# Nanobody substitutions at the surface of a SnoaL-like protein

The target is a SnoaL-like domain-containing protein. The site takes in its N-terminal tail, the helices that follow, the loop between them and some neighbouring strand residues. All structures and outcomes here are computed, so the effects on binding, however reasonable they look, remain unmeasured predictions.

Target sequence: MSQTDIRTALTDLLFTPDLDLHEATDRHFAPDYRQRTDGEWADREGFVEHIAHLRTIVATGSVEVHDELYDGARYADRHTVEITKTDGSTVRTEVYVFGEFAPDGRFSRIEETTLMLHGSEADRNLGSAR

Starting nanobody (VHH): QVQLQESGGGLVQAGGSLRLSCAASGTISSINSMGWYRQAPGKEREFVATIYYNGYTYYADSVKGRFTISRDNAKNTVYLQMNSLKPEDTAVYYCAVLEVSRNGKVRFRGYWGQGTQVTVSS

Computed backbone of the complex, before any changes:
Amino acid sequence: MSQTDIRTALTDLLFTPDLDLHEATDRHFAPDYRQRTDGEWADREGFVEHIAHLRTIVATGSVEVHDELYDGARYADRHTVEITKTDGSTVRTEVYVFGEFAPDGRFSRIEETTLMLHGSEADRNLGSAR
Amino acid sequence: QVQLQESGGGLVQAGGSLRLSCAASGTISSINSMGWYRQAPGKEREFVATIYYNGYTYYADSVKGRFTISRDNAKNTVYLQMNSLKPEDTAVYYCAVLEVSRNGKVRFRGYWGQGTQVTVSS
Repeated sequence: MSQTDIRTALTDLLFTPDLDLHEATDRHFAPDYRQRTDGEWADREGFVEHIAHLRTIVATGSVEVHDELYDGARYADRHTVEITKTDGSTVRTEVYVFGEFAPDGRFSRIEETTLMLHGSEADRNLGSAR
Repeated sequence: QVQLQESGGGLVQAGGSLRLSCAASGTISSINSMGWYRQAPGKEREFVATIYYNGYTYYADSVKGRFTISRDNAKNTVYLQMNSLKPEDTAVYYCAVLEVSRNGKVRFRGYWGQGTQVTVSS
């Protein structure tokens, strides 16, 4: 009946360190989940490896959703993620999303394009880093 | 800063039902999620169910279809209706709350209750 959303999913994935990563993933992403970030596809395993990497560098952060649209199983949003890294530096990224829900309310697919609003050159590919 | 008060545990025969409650009080900014975990003797604490601020619910496979989580936002209270209880459900049940700031920034401030015992006899 209910379905997840990008704010809830990212909060559990990136900003809830005591929540096991595989449990966080299972809560919000279907078993066949795939994601395309800036032209590059990852299957569910690749996505989890990416988030595991991000968890090693994220200290705190936030998600702000600016626009969000739902039409049946189809989903779209525009959001900003702000990350304070463990070294104290910050990265702010704007993300445009098209996606799809599985029948059980988890994401089955996300395709996204990212725009770094603030950060260093080393942070430019943070959304795809592993 | 946040206090959690669990209630509703007890002894019940297999096939029976119990309803757990957890009330959050104190200085609360905004609640992202409230949920339940359990720990049986000699085992690690395991996830049971959670309900998010937007009403999304998620259940462990072992309880899906038998347990229902719900929330009274006005009282900052979460409930766990446990039906068709099995001896394997015997555990101390812990309430957990994740609090976030009102401006959407996430600050990890997880709070745990003291736990309530559920014992299911065969």

Residues are numbered sequentially along each chain, without an antibody numbering scheme. Each trial is made from the best design so far, called the parent, and is compared with it. Substitutions are always in the binder.

1. Tyr58Asn, in CDR2, ranks far lower than the starting design. The tyrosine lies against target Asp26 and Arg27, both on a helix, and with asparagine the binder cannot be placed with confidence. Asparagine can still hydrogen-bond, but it is shorter and has no broad ring, so lost packing is a likely cause. The starting design stays the parent.

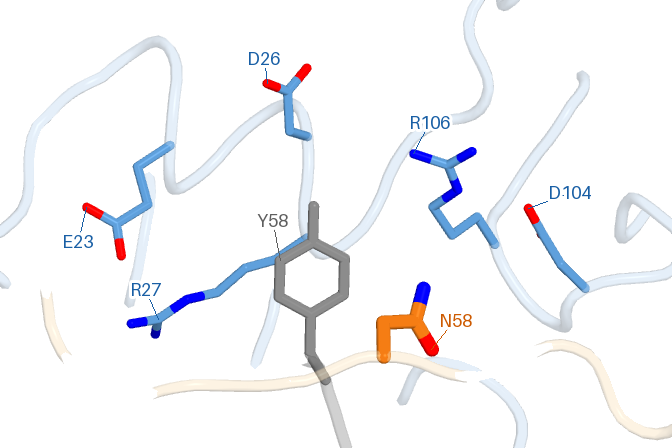
Tyr58Asn near target Glu23, Asp26 and Arg27, with the old side chain gray, the new one orange and target residues blue. Here and below, any dashes link polar atoms that lie close in one sampled model; the text counts only contacts that most of the models share.

2. Tyr52Ala/Tyr56Pro/Gly104Thr is far inferior by the score. In CDR2, Tyr52 packs against target Thr8, Asp12 and His28 and hydrogen-bonds to Asp12 and Arg27. Binder Tyr56 covers target Ser2, Gln3, Thr4 and His28 and bonds to the Arg27 backbone, while Gly104 in CDR3 only grazes target Ser62. The variant has no reliable pose. Removing both rings probably hollows out the interface, though the substitutions cannot be judged separately.

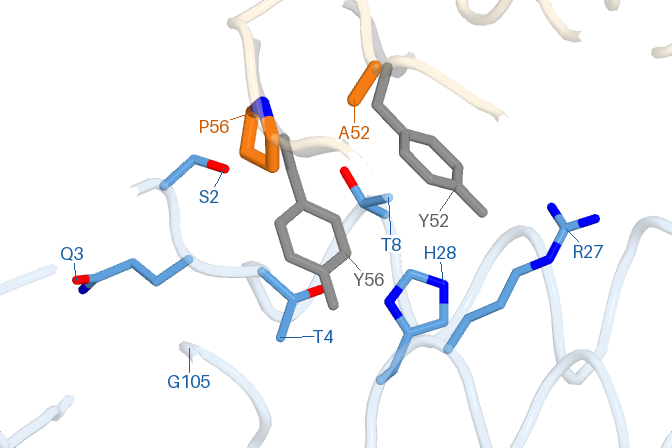
Tyr56Pro and Tyr52Ala with target Ser2, Gln3, Thr4, Thr8, Arg27 and His28.

3. Tyr52Ala/Tyr58Ser/Val106Tyr is expected to hurt greatly. Both CDR2 tyrosines engage target Arg27, Tyr52 by hydrogen bonding and Tyr58 by packing, and their small replacements are unlikely to reach as far. Val106 in CDR3 lightly brushes target Gly61 and Ser62. Whatever a larger ring offers there, the combination yields no convincing complex.

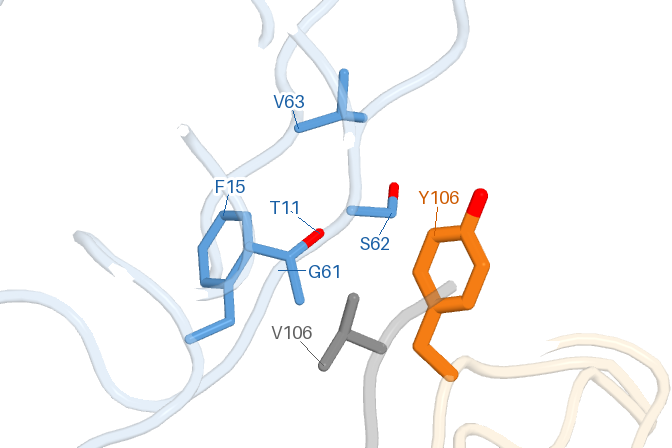
Val106Tyr beside target Thr11, Phe15, Gly61 and Ser62.

4. With Gly104Trp/Lys105Gln/Val106Ser, all in CDR3, the design ranks much lower. Lys105 rests on target Ser62 and forms a salt bridge with Glu82, while its neighbours in the loop make only glancing contact. Neutral glutamine cannot keep that bridge, and tryptophan in place of glycine may crowd or reshape the loop. No dependable pose emerges to distinguish these possibilities.

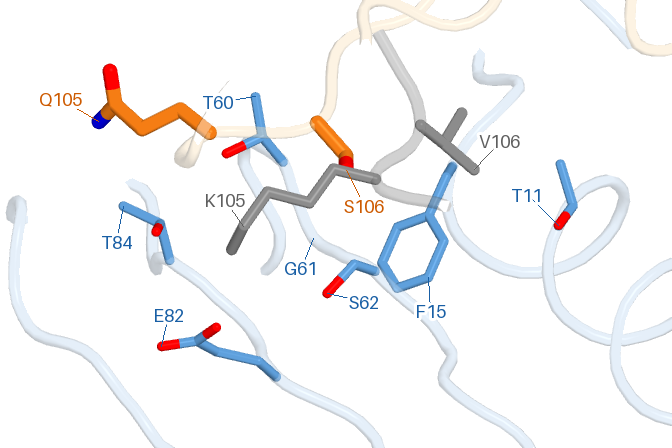
Val106Ser and Lys105Gln with target Gly61, Ser62, Glu82 and Thr84.

5. Tyr58Glu is markedly inferior by the score. The ring that lay over target Asp26 and Arg27 becomes a flexible acid, and the binder's placement becomes uncertain. Glutamate could in principle pair with the arginine, but it would also bring negative charge toward the aspartate and would probably replace little of the ring's packing.

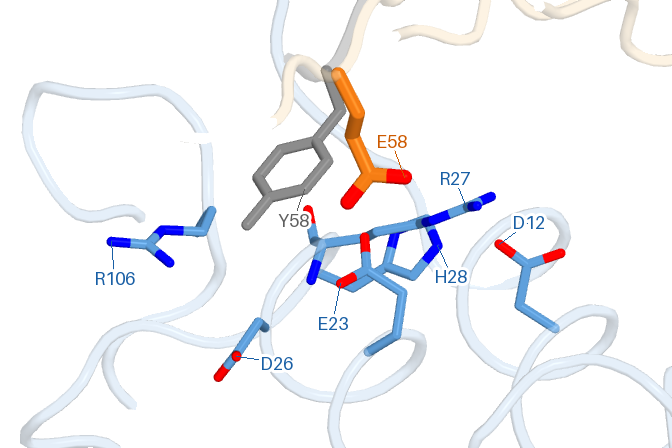
Tyr58Glu near target Glu23, Asp26, Arg27 and His28.

6. Tyr53Thr/Asn54Leu/Thr57Ser ranks far below the parent. This stretch of CDR2 holds the target's N-terminal region: Tyr53 packs against and hydrogen-bonds to target Arg7, Asn54 bonds to target Asp5, and the Thr57 backbone bonds to target Ser2. The variant is not confidently positioned. Serine could keep a backbone bond, so suspicion falls more on the lost ring and on leucine, whose side chain cannot hydrogen-bond.

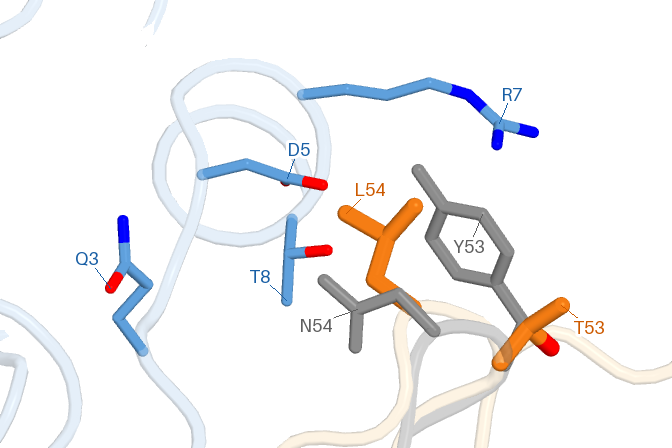
Asn54Leu and Tyr53Thr with target Gln3, Asp5, Arg7 and Thr8.

7. Tyr56Phe is expected to hurt severely. Phenylalanine retains the ring that lies on target Ser2, Gln3, Thr4 and His28, yet no trustworthy pose remains. Only the hydroxyl has gone, which suggests that the hydrogen bond to the target's Arg27 backbone is important. Such a bond may fix the ring's orientation while satisfying a backbone group that the interface shields from water.

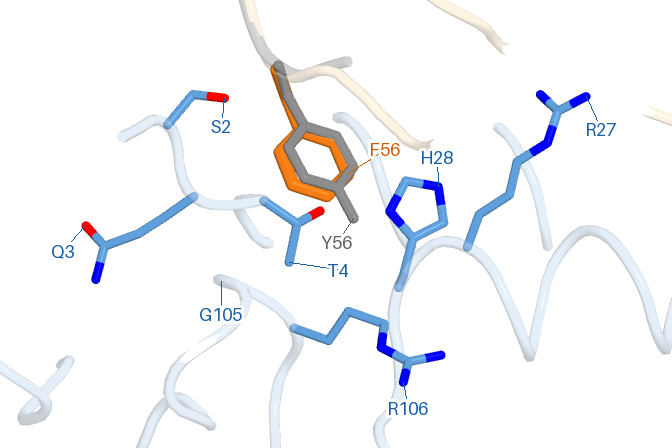
Tyr56Phe among target Ser2, Gln3, Thr4, Arg27 and His28.

8. By the score, Thr50Val/Tyr52Trp/Phe108Leu is far inferior. Thr50 in CDR2 just reaches target Arg27, Tyr52 bonds to target Asp12 and Arg27, and Phe108 in CDR3 lies on the target loop at Thr16, Pro17 and Asp18. The variant has no well-defined placement. Tryptophan's extra bulk and missing hydroxyl plausibly disrupt the polar contacts, but the other substitutions may contribute.

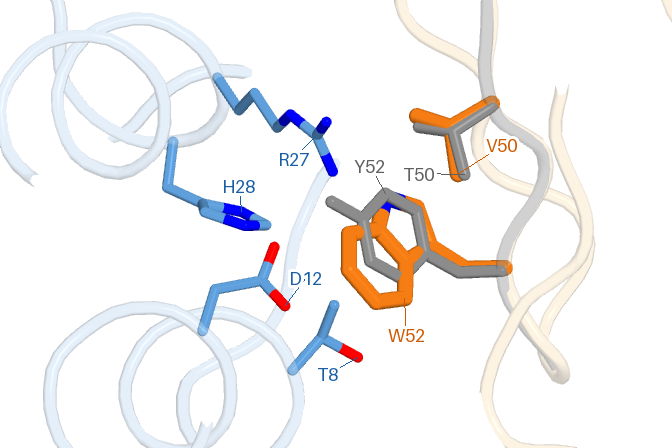
Tyr52Trp and Thr50Val with target Thr8, Asp12, Arg27 and His28.

9. Tyr58Leu ranks much lower than the parent. Leucine offers a nonpolar surface where tyrosine met target Asp26 and Arg27, but it gives no credible pose. An amide, an acid and an aliphatic side chain have now each fared badly here on their own. The position therefore seems to need something particular to tyrosine: its flat ring, its hydroxyl or both.

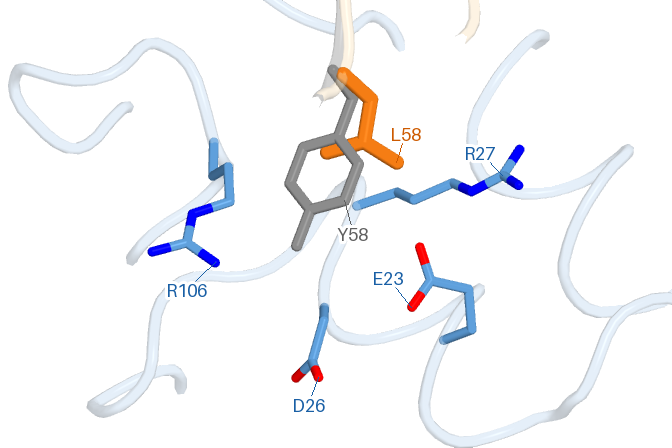
Tyr58Leu beside target Glu23, Asp26, Arg27 and Arg106.

10. Leu98Gln, in CDR3, ranks higher than the parent. Leucine packs against target Thr16, in the loop between the helices, and glutamine hydrogen-bonds to that same residue. Threonine offers both nonpolar surface and polar groups, so either partner is reasonable, and the new bond plausibly explains the gain in this setting. The variant becomes the parent.

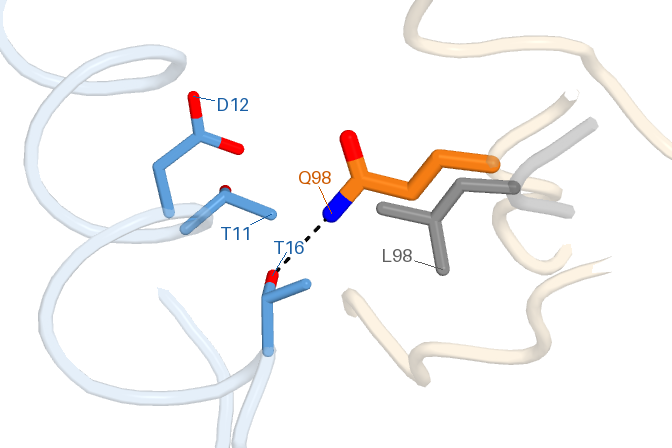
Leu98Gln near target Thr11, Asp12 and Thr16.

11. Asn32Asp/Gln98Leu/Val106Ile is far superior by the score. In CDR1, Asn32 only skimmed target Thr8, Thr11 and Asp12, whereas Asp32 forms a salt bridge with target Arg7. Position 98 gives up its hydrogen bond and returns to packing against target Thr16. Val106, which in this parent lies on target Thr11, becomes a longer isoleucine resting on target Ser62. Elsewhere, binder Phe108 leaves target Thr16 and Asp18 and gains Thr11, and binder Arg102 comes close to target Arg7, a potential repulsion that Asp32 may soften. Gln98Leu alone would simply restore the lower-ranked starting design, so the gain depends on Asn32Asp, Val106Ile or both. The salt bridge is an attractive explanation, but it is not isolated. This variant is the new parent, carrying Asp32 and Ile106 forward with leucine back at 98.

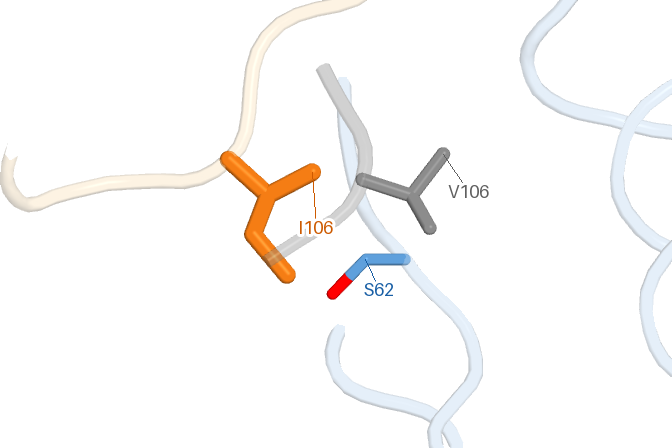
Val106Ile beside target Ser62.

12. Tyr58Asn/Ile106Ser/Phe108His ranks far lower than the new parent. Tyr58 had packed against target Asp26 and Arg27 and bonded to the Asp26 backbone, while Ile106 lay on target Ser62 and Phe108 on target Thr11 and Phe15. The variant adopts a different pose. Asn58 has no persistent partner, Ser106 grazes target Tyr70, and His108 sits against target Tyr70, Gly72 and Phe101, bonding to the Gly72 backbone. These new contacts apparently do not compensate for the lost arrangement.

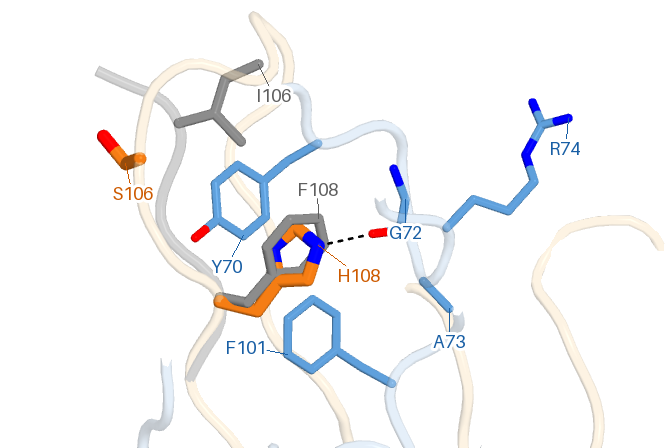
Phe108His and Ile106Ser with target Tyr70, Gly72 and Phe101.

13. Arg109Leu, in CDR3, is expected to hurt substantially. Arginine makes only marginal contact with target Pro17, and leucine makes no lasting contact, so the local packing does not explain the size of the effect. The pose shifts, however: binder Asp32 loses its salt bridge with target Arg7, and binder Arg102 also moves away from that residue. Arg109 may support the interface indirectly, through loop shape or charge.

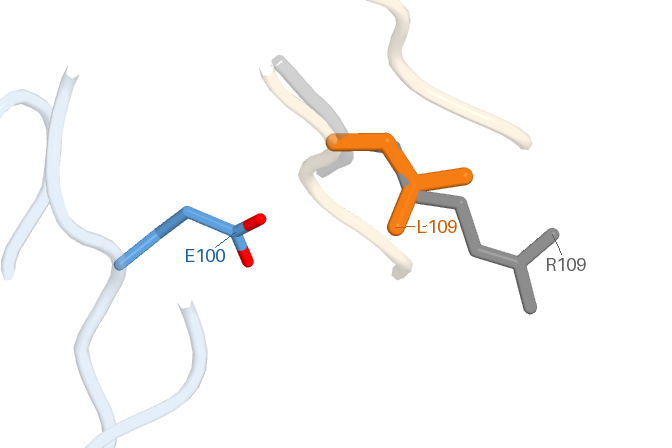
Arg109Leu with target Glu100.

14. Tyr56Phe/Leu98Ala/Phe108Tyr is greatly inferior by the score. It removes the hydroxyl directed at the target's Arg27 backbone, trims the side chain on target Thr16, and adds a hydroxyl to the ring against target Thr11 and Phe15. No secure pose results. Tyr56Phe was damaging by itself in the starting design and could suffice here, which leaves the effects of the other two unknown.

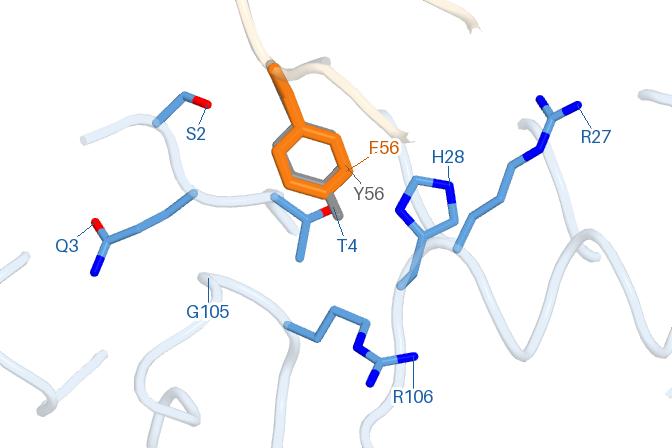
Tyr56Phe near target Ser2, Gln3, Thr4, Arg27 and His28.

15. Tyr58Glu, now made alongside Asp32 and Ile106, ranks far below the parent. Here the tyrosine both packs against target Asp26 and Arg27 and hydrogen-bonds to the Asp26 backbone. Glutamate leaves the binder without a reliable placement, as in trial 5. The changes in CDR1 and CDR3 do not seem to relieve the dependence on this CDR2 residue.

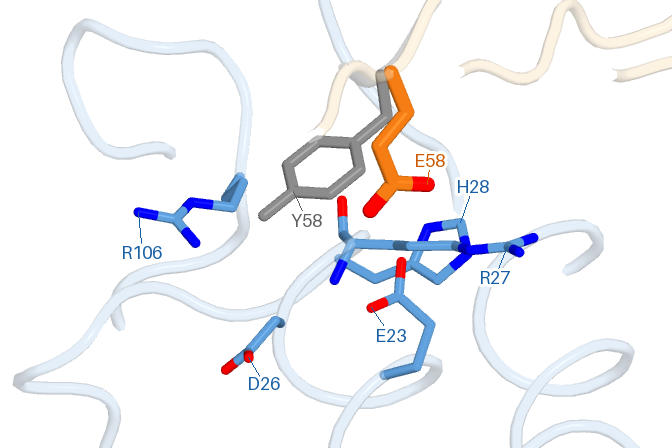
Tyr58Glu beside target Glu23, Asp26, Arg27 and His28.

16. Tyr53Phe/Lys105Ser/Gly110Ala is expected to hurt a great deal. In this parent, Tyr53 hydrogen-bonds to target Asp5 and Arg7 and packs against the arginine. Lys105 now merely brushes target Thr84, as Gly110 does target Pro17. The variant's pose is uncertain. Losing the tyrosine hydroxyl is the most direct explanation, although the lost charge or a less flexible CDR3 backbone could also matter.

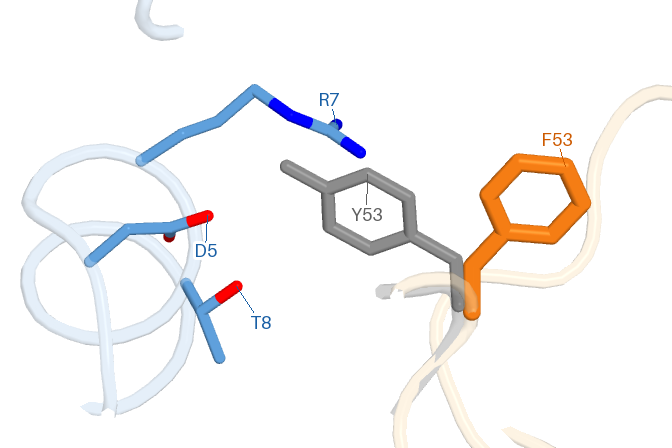
Tyr53Phe with target Asp5, Arg7 and Thr8.

17. With Phe108Glu, the design is far inferior by the score. The phenyl ring lies on target Thr11 and Phe15, and replacing it leaves no convincing complex. Glutamate would put a charge on a largely nonpolar patch, not far from the target's acidic Asp12 and Asp18. Lost packing, the cost of shedding water and charge repulsion are all plausible contributors.

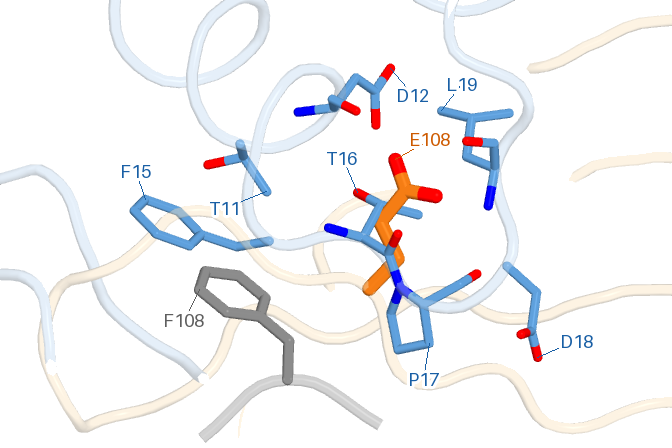
Phe108Glu near target Thr11, Asp12, Phe15, Thr16 and Asp18.

18. Asp32Glu/Tyr56Trp/Tyr58Arg ranks much lower, and the parent stands. Glutamate keeps the charge that pairs with target Arg7 but alters its reach. Tryptophan lacks the hydroxyl that bonds to the target's Arg27 backbone, and arginine would replace a ring on target Asp26 and Arg27 with a positive charge beside the latter. The binder cannot be placed reliably. Earlier single substitutions make the lost tyrosines the likelier cause, so little can be concluded about Glu32.

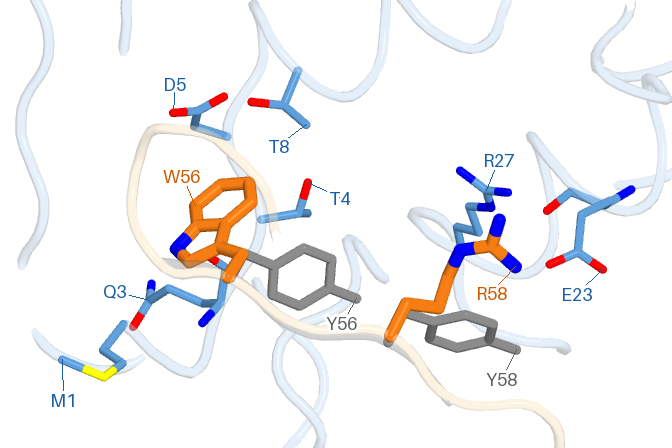
Tyr56Trp and Tyr58Arg with target Gln3, Thr4, Glu23 and Arg27.

The best design overall comes from trial 11 and differs from the start by Asn32Asp/Val106Ile. It ranks far higher than the starting design, and its interface is predicted with confidence.

Final sequence: QVQLQESGGGLVQAGGSLRLSCAASGTISSIDSMGWYRQAPGKEREFVATIYYNGYTYYADSVKGRFTISRDNAKNTVYLQMNSLKPEDTAVYYCAVLEVSRNGKIRFRGYWGQGTQVTVSS

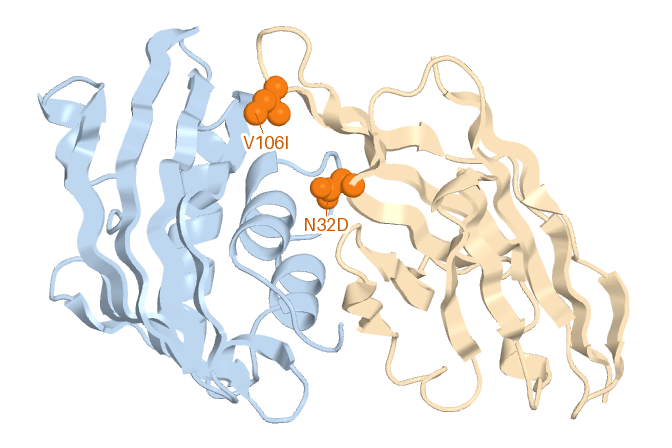
The whole final complex, with the target pale blue, the binder pale orange and the side chains of Asn32Asp/Val106Ile as orange spheres.

For this target, the predictions favor a tyrosine-rich CDR2 that combines flat packing surfaces with hydrogen bonds. Binder Tyr52, Tyr56 and Tyr58 gather around target Arg27 and its neighbours, supported by Thr50 and by framework Tyr37 and Phe47. The evidence is firmest at 56, where even phenylalanine ranks far lower, and at 58, where asparagine, glutamate and leucine all do. Tyr52 also looks worth keeping, as do Tyr53 and Asn54 by target Asp5 and Arg7, though these were only changed in combinations.

Around that core, the predictions favor aspartate at binder position 32, facing target Arg7, together with isoleucine at 106 against target Ser62. Phenylalanine at 108 suits target Thr11 and Phe15. Position 98 can meet target Thr16 in either of two ways: glutamine's hydrogen bond is favored in the starting background, while the best design uses leucine's packing. The changes to avoid are stripping rings or hydroxyls from the CDR2 tyrosines, putting an acid at 108, and replacing Arg109 with leucine, which is expected to hurt despite how little that arginine touches the target.